# A nanobody against arsenate reductase, change by change

The target is arsenate reductase from Pseudomonadota: MLTIYHNPRCSKSRQTLELIQQNSNKELSIVEYLKQPLTQVEIEQLLSLLSCKPIDMMRVKEAEFKEQNLVSANDDQLIEAMMNTPKLIERPIVSDGNQAIIGRPPENVLALC

The starting binder is a nanobody, numbered sequentially rather than by an antibody scheme: EVQLVESGGGVVQPGGSLRLSCAASGFTFSIYFMYWYRQAAGIERELIASITKLGNAYYVDSVKGRFTISRDNSENTMYLQMNSLRAEDTGLYYCAAYSAGSSPDGPQYWGQGTLVTVSS

A model of the two together, with the target as the first chain:
């Protein structure tokens, strides 16, 4: 089963979803993380699947990143920021339950299909 | 300093085989997804195969069944075994590396390419 953490207003996220639908016969779960924010546990699971630090899954050029002074934040503060301000999460993220990758460019996710 | 260095390209007859290598240095190879791209003359670079950090492989239809991607994390090296080569496989073969995180469009690191020519 594949899970896509999806923002329908993002062109890269839409392109990634289309690629999965065209190239995979696995079941697909779509999570709209802007409508139902991720919990701390869910973010920590994604960090493990991505094998990255919190900053590496974040949109650091967003105004909210600067407004919250996150450039100097520690990992726990960055995780809390993603919980409270979901638009800070880089998208799309695709997981097969064992590993994950960010679909930028969208074709990166084909490795999981 | 990050380096990806391809080798193993050459001239081969149709139906022949080649094995490409991509030697990596300057980053933690074991946590990167690795990719082979191919560029034929006058065409944009295209993804042909990829391998996850856990060793799961994906192939585009045009090479499926003929090419095998693999990696050896102890040697920081990715491979592409190319069998039953055809004239349309001629091109410049690039390895690429990509990890999670805020990345630019495209893989974070690219090699310089190794040339494969399939001709009779």
């Amino acid at each position: 089963m594949l899970t896509i953490y999806h923002n329908p207003r993002c062109s890269k996220s839409r392109q990634t979803l289309e690629l999965i639908q065209q190239n995979s016969n696995k079941e697909l779960s779509i999570v709209e993380y802007l409508k139902q924010p991720l919990t701390q546990v869910e973010i920590e699971q994604l960090l493990s699947l991505l094998s990255c630090k919190p900053i590496d899954m974040m949109r650091v050029k967003e105004a909210e990143f600067k407004e919250q002074n996150l450039v100097s934040a520690n990992d726990d503060q960055l995780i809390e920021a993603m919980m409270n301000t979901p638009k800070l999460i880089e998208r799309p993220i695709v997981s097969d339950g064992n590993q994950a990758i960010i679909g930028r460019p969208p074709e990166n996710v084909l490795a999981l299909c | 300093e990050v380096q990806l260095v391809e080798s193993g390209g050459g001239v081969v007859q149709p139906g022949g085989s080649l094995r490409l290598s991509c030697a990596a240095s300057g980053f933690t190879f074991s946590i990167y997804f690795m990719y082979w791209y191919r560029q034929a003359a006058g065409i944009e670079r295209e993804l042909i195969a990829s391998i996850t950090k856990l060793g799961n492989a994906y192939y585009v239809d045009s090479v499926k069944g003929r090419f095998t991607i693999s990696r050896d994390n102890s040697e920081n090296t990715m491979y592409l075994q190319m069998n039953s080569l055809r004239a349309e496989d001629t091109g410049l073969y690039y390895c690429a590396a990509y990890s999670a995180g805020s990345s630019p469009d495209g893989p974070q690191y690219w090699g310089q390419g190794t040339l494969v020519t399939v001709s009779s």

Every structure and binding outcome here is a computed prediction, not a measurement.

## Tyr35Asp

In the binder's CDR1 loop, Tyr35 rests against the target's helical Asn108 and hydrogen-bonds to its backbone. With Tyr35Asp, is predicted binding increased, decreased or unchanged?

Greatly decreased. The mutant has no reliable modelled position on the target. Aspartate is probably too short to replace the ring's packing, and its charge would be costly to bury. The start remains the running best.

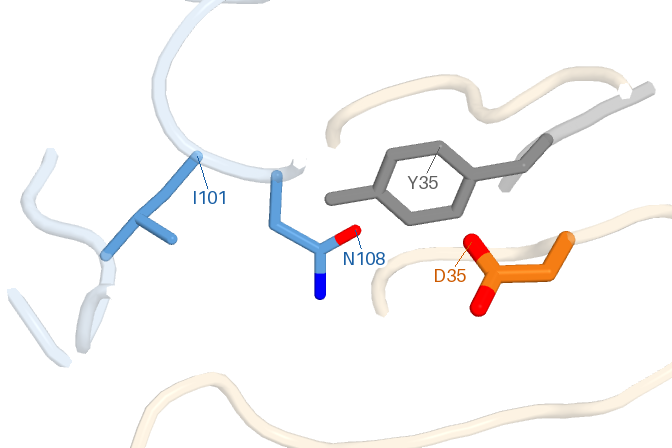
Tyr35Asp near target Ile101 and Asn108, with the old side chain gray, the new one orange and the target's residues blue. Here and below, any dashes link polar atoms that lie close in one sampled model; the text counts only contacts that most of the models share.

## Phe33Tyr

Also in CDR1, Phe33 nestles among the target's Gln99, Ile101, Ala111 and Leu112. Do you think Phe33Tyr pushes predicted affinity up or down?

Far down, with no dependable bound arrangement. Tyrosine adds only a hydroxyl, but these largely nonpolar surroundings may offer it neither room nor a hydrogen-bond partner. Phe33 stays.

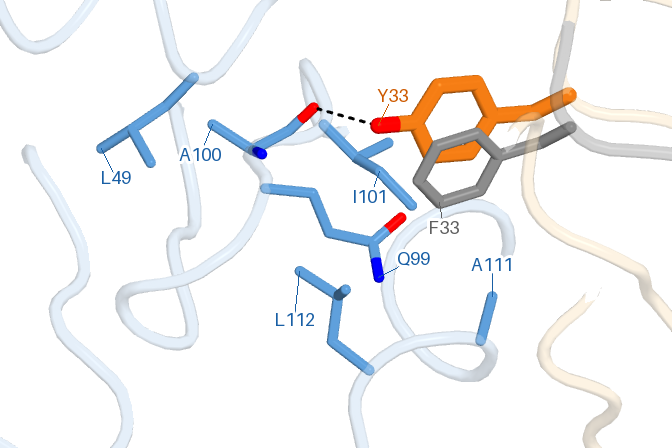
Phe33Tyr among target Gln99, Ile101, Ala111 and Leu112.

## Tyr35Phe + Asn56Asp

Binder Tyr35 packs and hydrogen-bonds at target Asn108, while Asn56 in CDR2 hydrogen-bonds to target Gln99. Weaker or stronger in prediction: the binder with Tyr35Phe + Asn56Asp?

Stronger, and this mutant becomes the running best. Phe35 only grazes target Ile101 and Asn108. The binder's new Asp56 keeps the bond to Gln99 but sits near the target's like-charged Asp96. These contacts do not explain the gain, and this mutant alone cannot tell us which change is responsible.

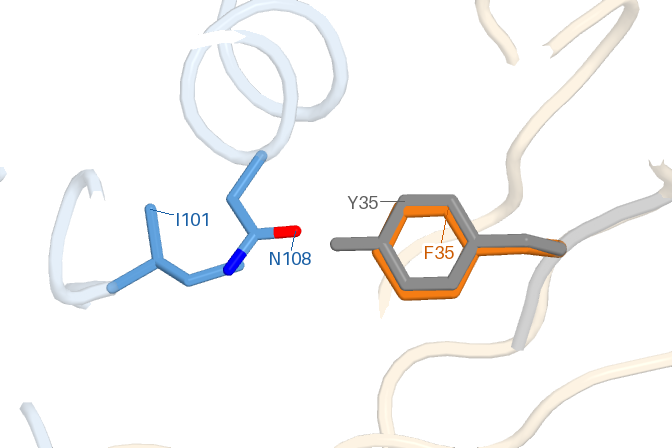
Tyr35Phe beside target Ile101 and Asn108.

## Tyr98Gln + Gly101Asn

In the running best's CDR3, Tyr98 lies against target Ile101, and Gly101 brushes target Asp56. Does Tyr98Gln + Gly101Asn increase computed binding, decrease it or leave it unchanged?

It decreases it. Gln98 hydrogen-bonds to the target's Asn108 and Arg104 backbone, and Asn101 packs against target Asp56. However, binder Phe33 loses its packing with Gln99, Ala111 and Leu112. The new polar contacts may not repay that loss, though neither change can be singled out. Both are dropped.

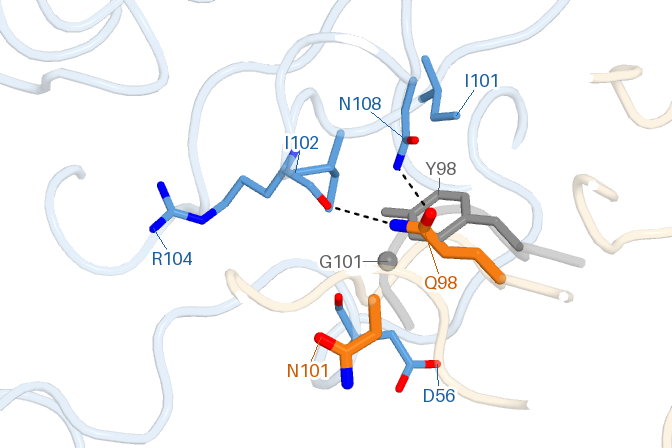
Tyr98Gln + Gly101Asn with target Asp56, Ile101, Arg104 and Asn108.

## Ser103Gln

The binder's Ser103, in CDR3, makes no lasting contact with the target. In your opinion, does Ser103Gln move expected affinity up or down?

Neither direction, it seems. Glutamine finds no steady partner either, so this is probably an exchange of polar side chains facing water. The running best keeps serine.

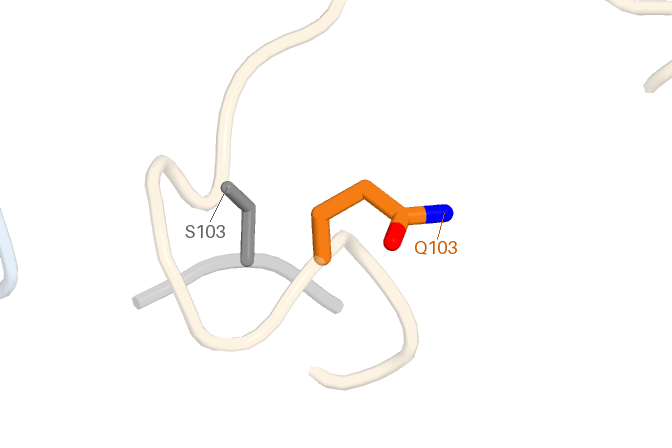
Ser103Gln, with no target residue near enough to be drawn.

## Ser50Phe

In CDR2, Ser50 makes only glancing contact with the target's helical Ala111. Would you expect weaker or stronger binding with Ser50Phe?

Much weaker, by prediction, and the mutant cannot be placed with confidence. A light contact need not mean spare room: a phenyl ring here probably crowds the target's helix or neighbouring binder residues. Ser50 stays.

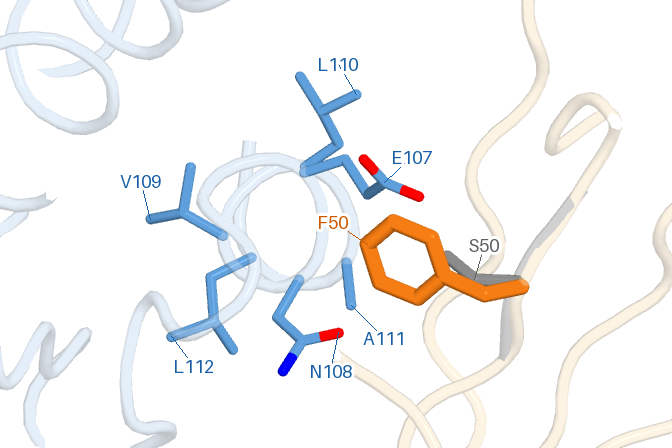
Ser50Phe laid onto the earlier design's pose, beside target residues Glu107 through Leu112.

## Asp105Pro

The binder's Asp105, in CDR3, lightly touches the target's Pro105. How would you classify predicted binding after Asp105Pro: increased, decreased or unchanged?

Sharply decreased, leaving no trustworthy complex to inspect. Proline restricts the backbone and removes its amide hydrogen, so it may deny CDR3 the shape that fits this surface. The change is set aside.

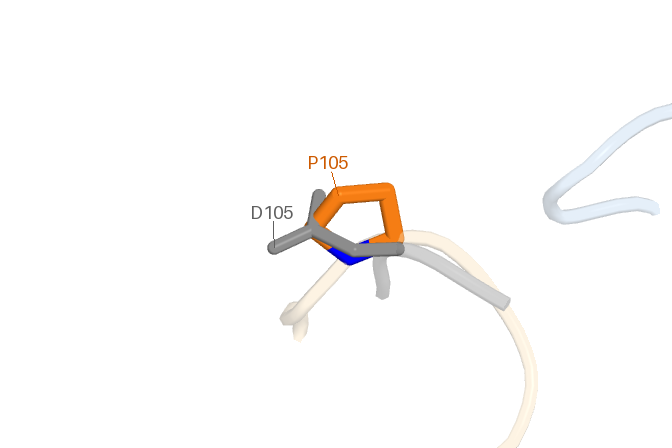
Asp105Pro, with no target residue close enough to appear.

## Pro104Ser

Next door in CDR3, Pro104 just reaches the target's Arg104. Which way does Pro104Ser send modelled affinity, up or down?

Up, and Ser104 joins the running best. The serine has no stable target contact itself, but binder Tyr98 gains packing against target Ile102, and binder Gln108 gains a hydrogen bond to target Asn108. Removing proline's constraint plausibly lets other parts of the loop settle better.

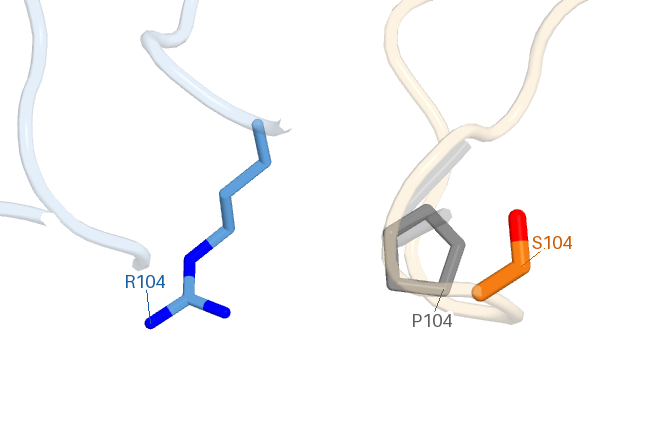
Pro104Ser near target Arg104.

## Phe35Tyr

The binder's Phe35 now leans on target Asn108. Weaker or stronger: predicted binding with Phe35Tyr, which restores the starting residue?

Weaker. Tyr35 keeps the packing and hydrogen-bonds to the Asn108 backbone, while binder Tyr98, Ala100 and Gly106 gain contacts. Yet binder Asp105 loses a salt bridge to target Lys12, and binder Gln108 loses its bond to Asn108. The hydroxyl may cost more, in shed water and shifted neighbours, than its hydrogen bond returns. Phe35 is retained.

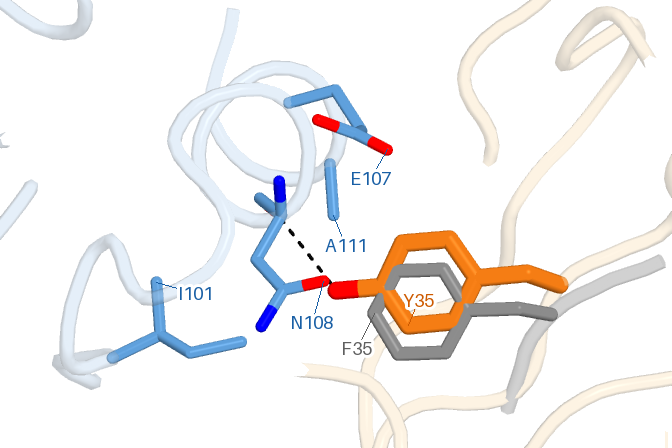
Phe35Tyr with target Ile101, Glu107, Asn108 and Ala111.

## Ala100Asp

In CDR3, the binder's Ala100 sits against Cys52 in a target loop. Is computed binding increased, decreased or unchanged by Ala100Asp?

Decreased by a wide margin, and no convincing pose emerges. The likely trouble is that a larger, charged group that prefers water now occupies a spot suited to a methyl. Alanine stays.

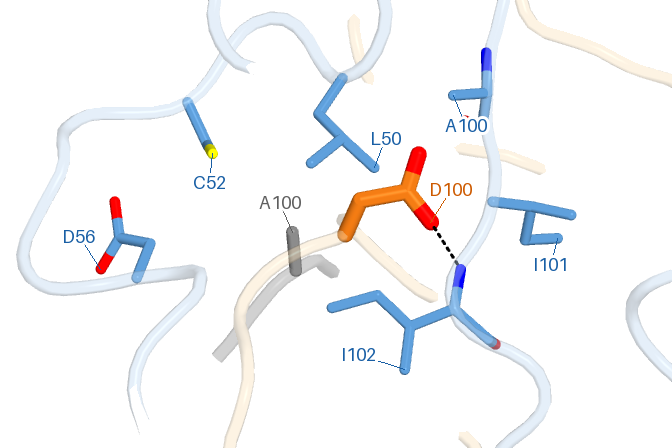
Binder Ala100Asp near target Leu50, Cys52, Asp56 and Ile101.

## Ile31Glu

The binder's Ile31, in CDR1, packs against Ser51 in that same target loop. What is your view: does Ile31Glu take predicted affinity up or down?

A long way down. Glu31 holds no steady contact. Elsewhere, binder Lys53 and Leu54 gain backbone hydrogen bonds to target Gln99, but the losses include Lys53's bond to target Leu49 and binder Tyr98's packing with target Ile102. These shifts do not clearly explain so large a drop; negative charge may be unwelcome here. Ile31 is kept.

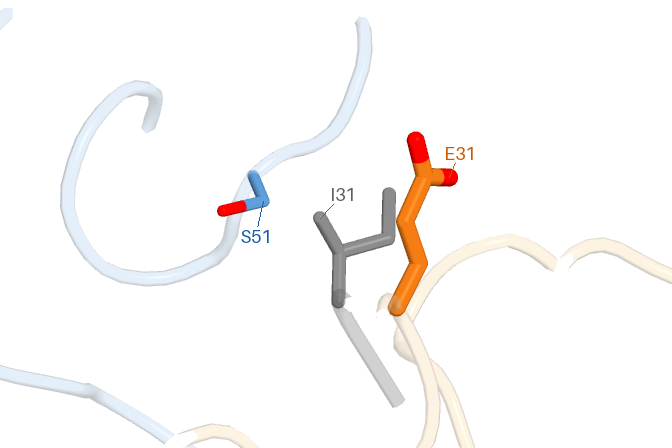
Ile31Glu beside target Ser51.

## Lys53Met

From CDR2, Lys53 hydrogen-bonds to the target's Ser51 and Leu49 backbone. Is the binder with Lys53Met predicted to be weaker or stronger?

Far weaker, with its placement left uncertain. Methionine has a similar reach but cannot donate side-chain hydrogen bonds, which suggests that lysine's charged tip is what matters. The running best stands.

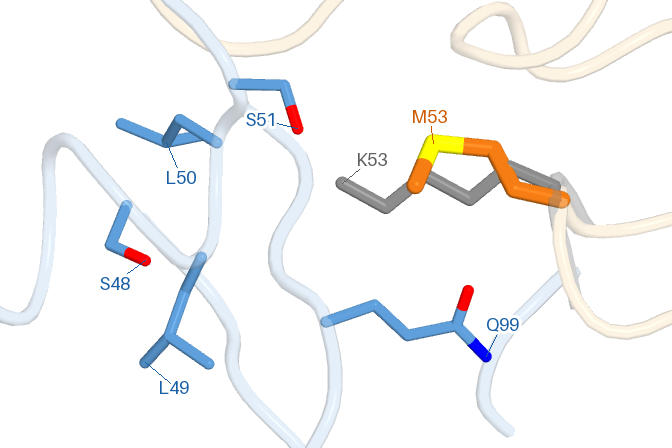
Lys53Met laid onto the earlier design's pose, near target Leu49, Leu50, Ser51 and Gln99.

## Gln108Phe

Late in CDR3, the binder's Gln108 hydrogen-bonds to the target's Asn108. Increased, decreased or unchanged: what becomes of modelled binding with Gln108Phe?

Essentially unchanged. Phe108 settles against target Pro105, while binder Ile31 leaves target Ser51 and binder Asp105 loses its salt bridges to target Lys12 and Arg104. The new packing may roughly offset the losses. The change is not carried forward.

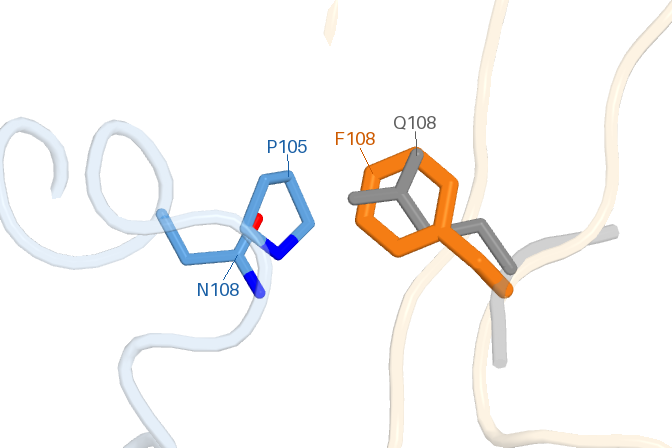
Gln108Phe with target Pro105 and Asn108.

## Asp105Gly

In the running best, Asp105 packs against target Lys12 and forms salt bridges with it and with target Arg104. Would you say Asp105Gly pushes expected affinity up or down?

Apparently neither. Gly105 merely skims target Pro105; binder Ala100 gains contact with target Leu50, and binder Ile31 loses contact with Ser51. Salt bridges often yield little because their charges are already well served by water. Since glycine is tolerated, proline's earlier penalty here probably came from backbone restriction rather than lost charge. Asp105 remains.

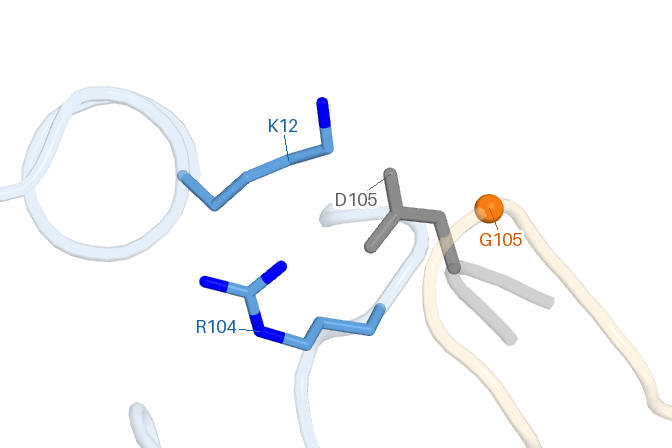
Asp105Gly near target Lys12 and Arg104.

## Asp56Asn

The binder's Asp56, in CDR2, hydrogen-bonds to target Gln99 and lies close to target Asp96. Weaker or stronger in prediction: the binder with Asp56Asn?

Stronger, making this the running best. Asn56 preserves the hydrogen bond, and its neutral amide probably relieves repulsion from Asp96. Binder Leu54, Tyr58 and Ala100 gain contacts, although Phe33 parts from target Ala111 and Tyr98 from target Ile102. Together with Phe35Tyr, this suggests that Tyr35Phe drove the gain of the earlier paired mutant.

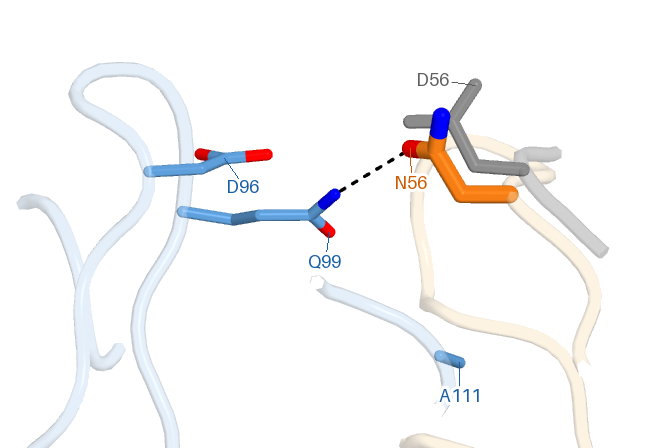
Binder Asp56Asn with target Asp96, Gln99 and Ala111.

## Phe33Met + Ala100Thr

Binder Phe33 now contacts target Gln99, Ile101 and Leu112, while binder Ala100 tucks against target Leu50 and Cys52. Does Phe33Met + Ala100Thr leave predicted binding increased, decreased or unchanged?

Decreased. Met33 lies against target Ile101 and Asn108, and Thr100 hydrogen-bonds to the Leu50 backbone, but binder Thr52, Leu54 and Tyr98 lose contacts. A flexible chain may replace the ring poorly, or threonine may be too bulky; this mutant cannot separate the two. Neither change is kept.

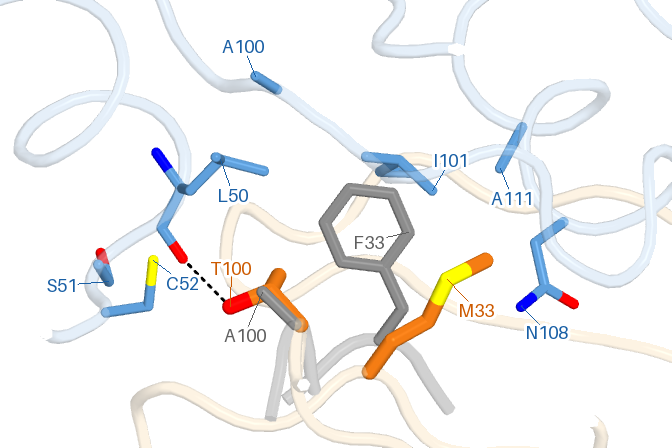
Phe33Met + Ala100Thr among target Leu50, Cys52, Ile101 and Asn108.

## Tyr98Val

In CDR3, Tyr98 rests on Ile101 in a target strand. Up or down: where do you think Tyr98Val takes computed affinity?

Down. Val98 scarcely reaches target Ile101 and Asn108. The loop's contacts shift: binder Ala100 trades target Cys52 for Ile101 and Ile102, Ser103 meets target Glu90, and Asp105 loses its salt bridge to target Arg104. Valine is hydrophobic but probably too short to stand in for the ring. Tyr98 stays.

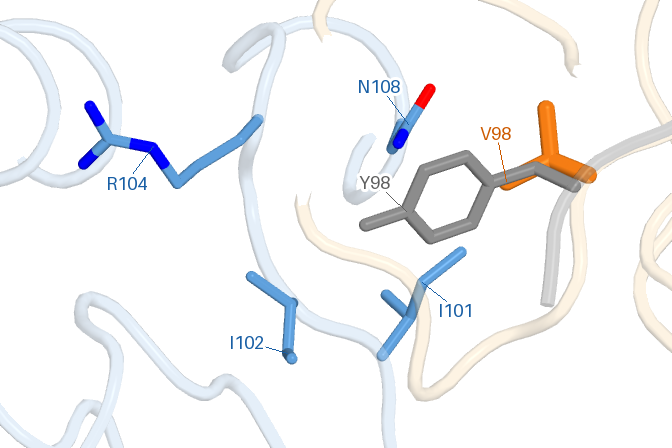
Tyr98Val with target Ile101, Ile102, Arg104 and Asn108.

## What this target wants from a binder

The overall best design is the start with Tyr35Phe + Pro104Ser. Its interface is modelled with confidence, and it is predicted to bind far better than the start.

Its sequence is: EVQLVESGGGVVQPGGSLRLSCAASGFTFSIYFMFWYRQAAGIERELIASITKLGNAYYVDSVKGRFTISRDNSENTMYLQMNSLRAEDTGLYYCAAYSAGSSSDGPQYWGQGTLVTVSS

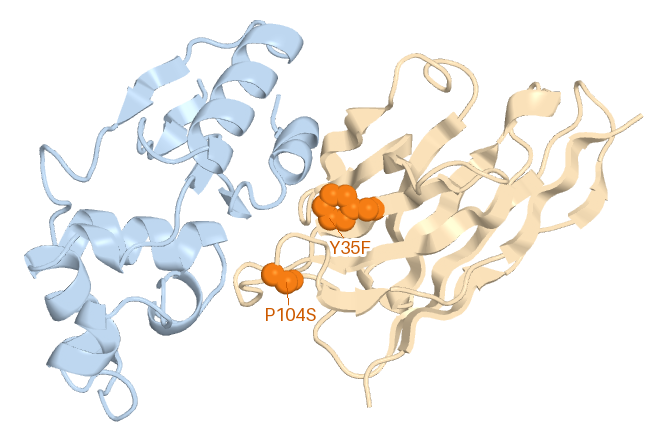
The whole final complex, with the target pale blue, the binder pale orange and the side chains that differ from the start as orange spheres.

The predictions favor aromatic side chains against the target's Ile101 strand and Asn108 helix: phenylalanine rather than tyrosine at binder positions 33 and 35, and tyrosine at 98. Near target residues 49 to 52, they favor the binder's nonpolar Ile31, small Ala100 and hydrogen-bonding Lys53. Target Gln99 is met by the binder's Thr52, Leu54 and neutral Asn56.

In CDR3, serine is preferred to proline at 104. Glutamine at 103, glycine at 105 and phenylalanine at 108 each make little predicted difference, even where salt bridges disappear.

The predictions argue against acidic residues at binder positions 31, 35, 56 and 100, a bulky ring at 50 and proline at 105. On the whole, they favor well-fitted packing and an unstrained CDR3 over simply adding hydrogen bonds.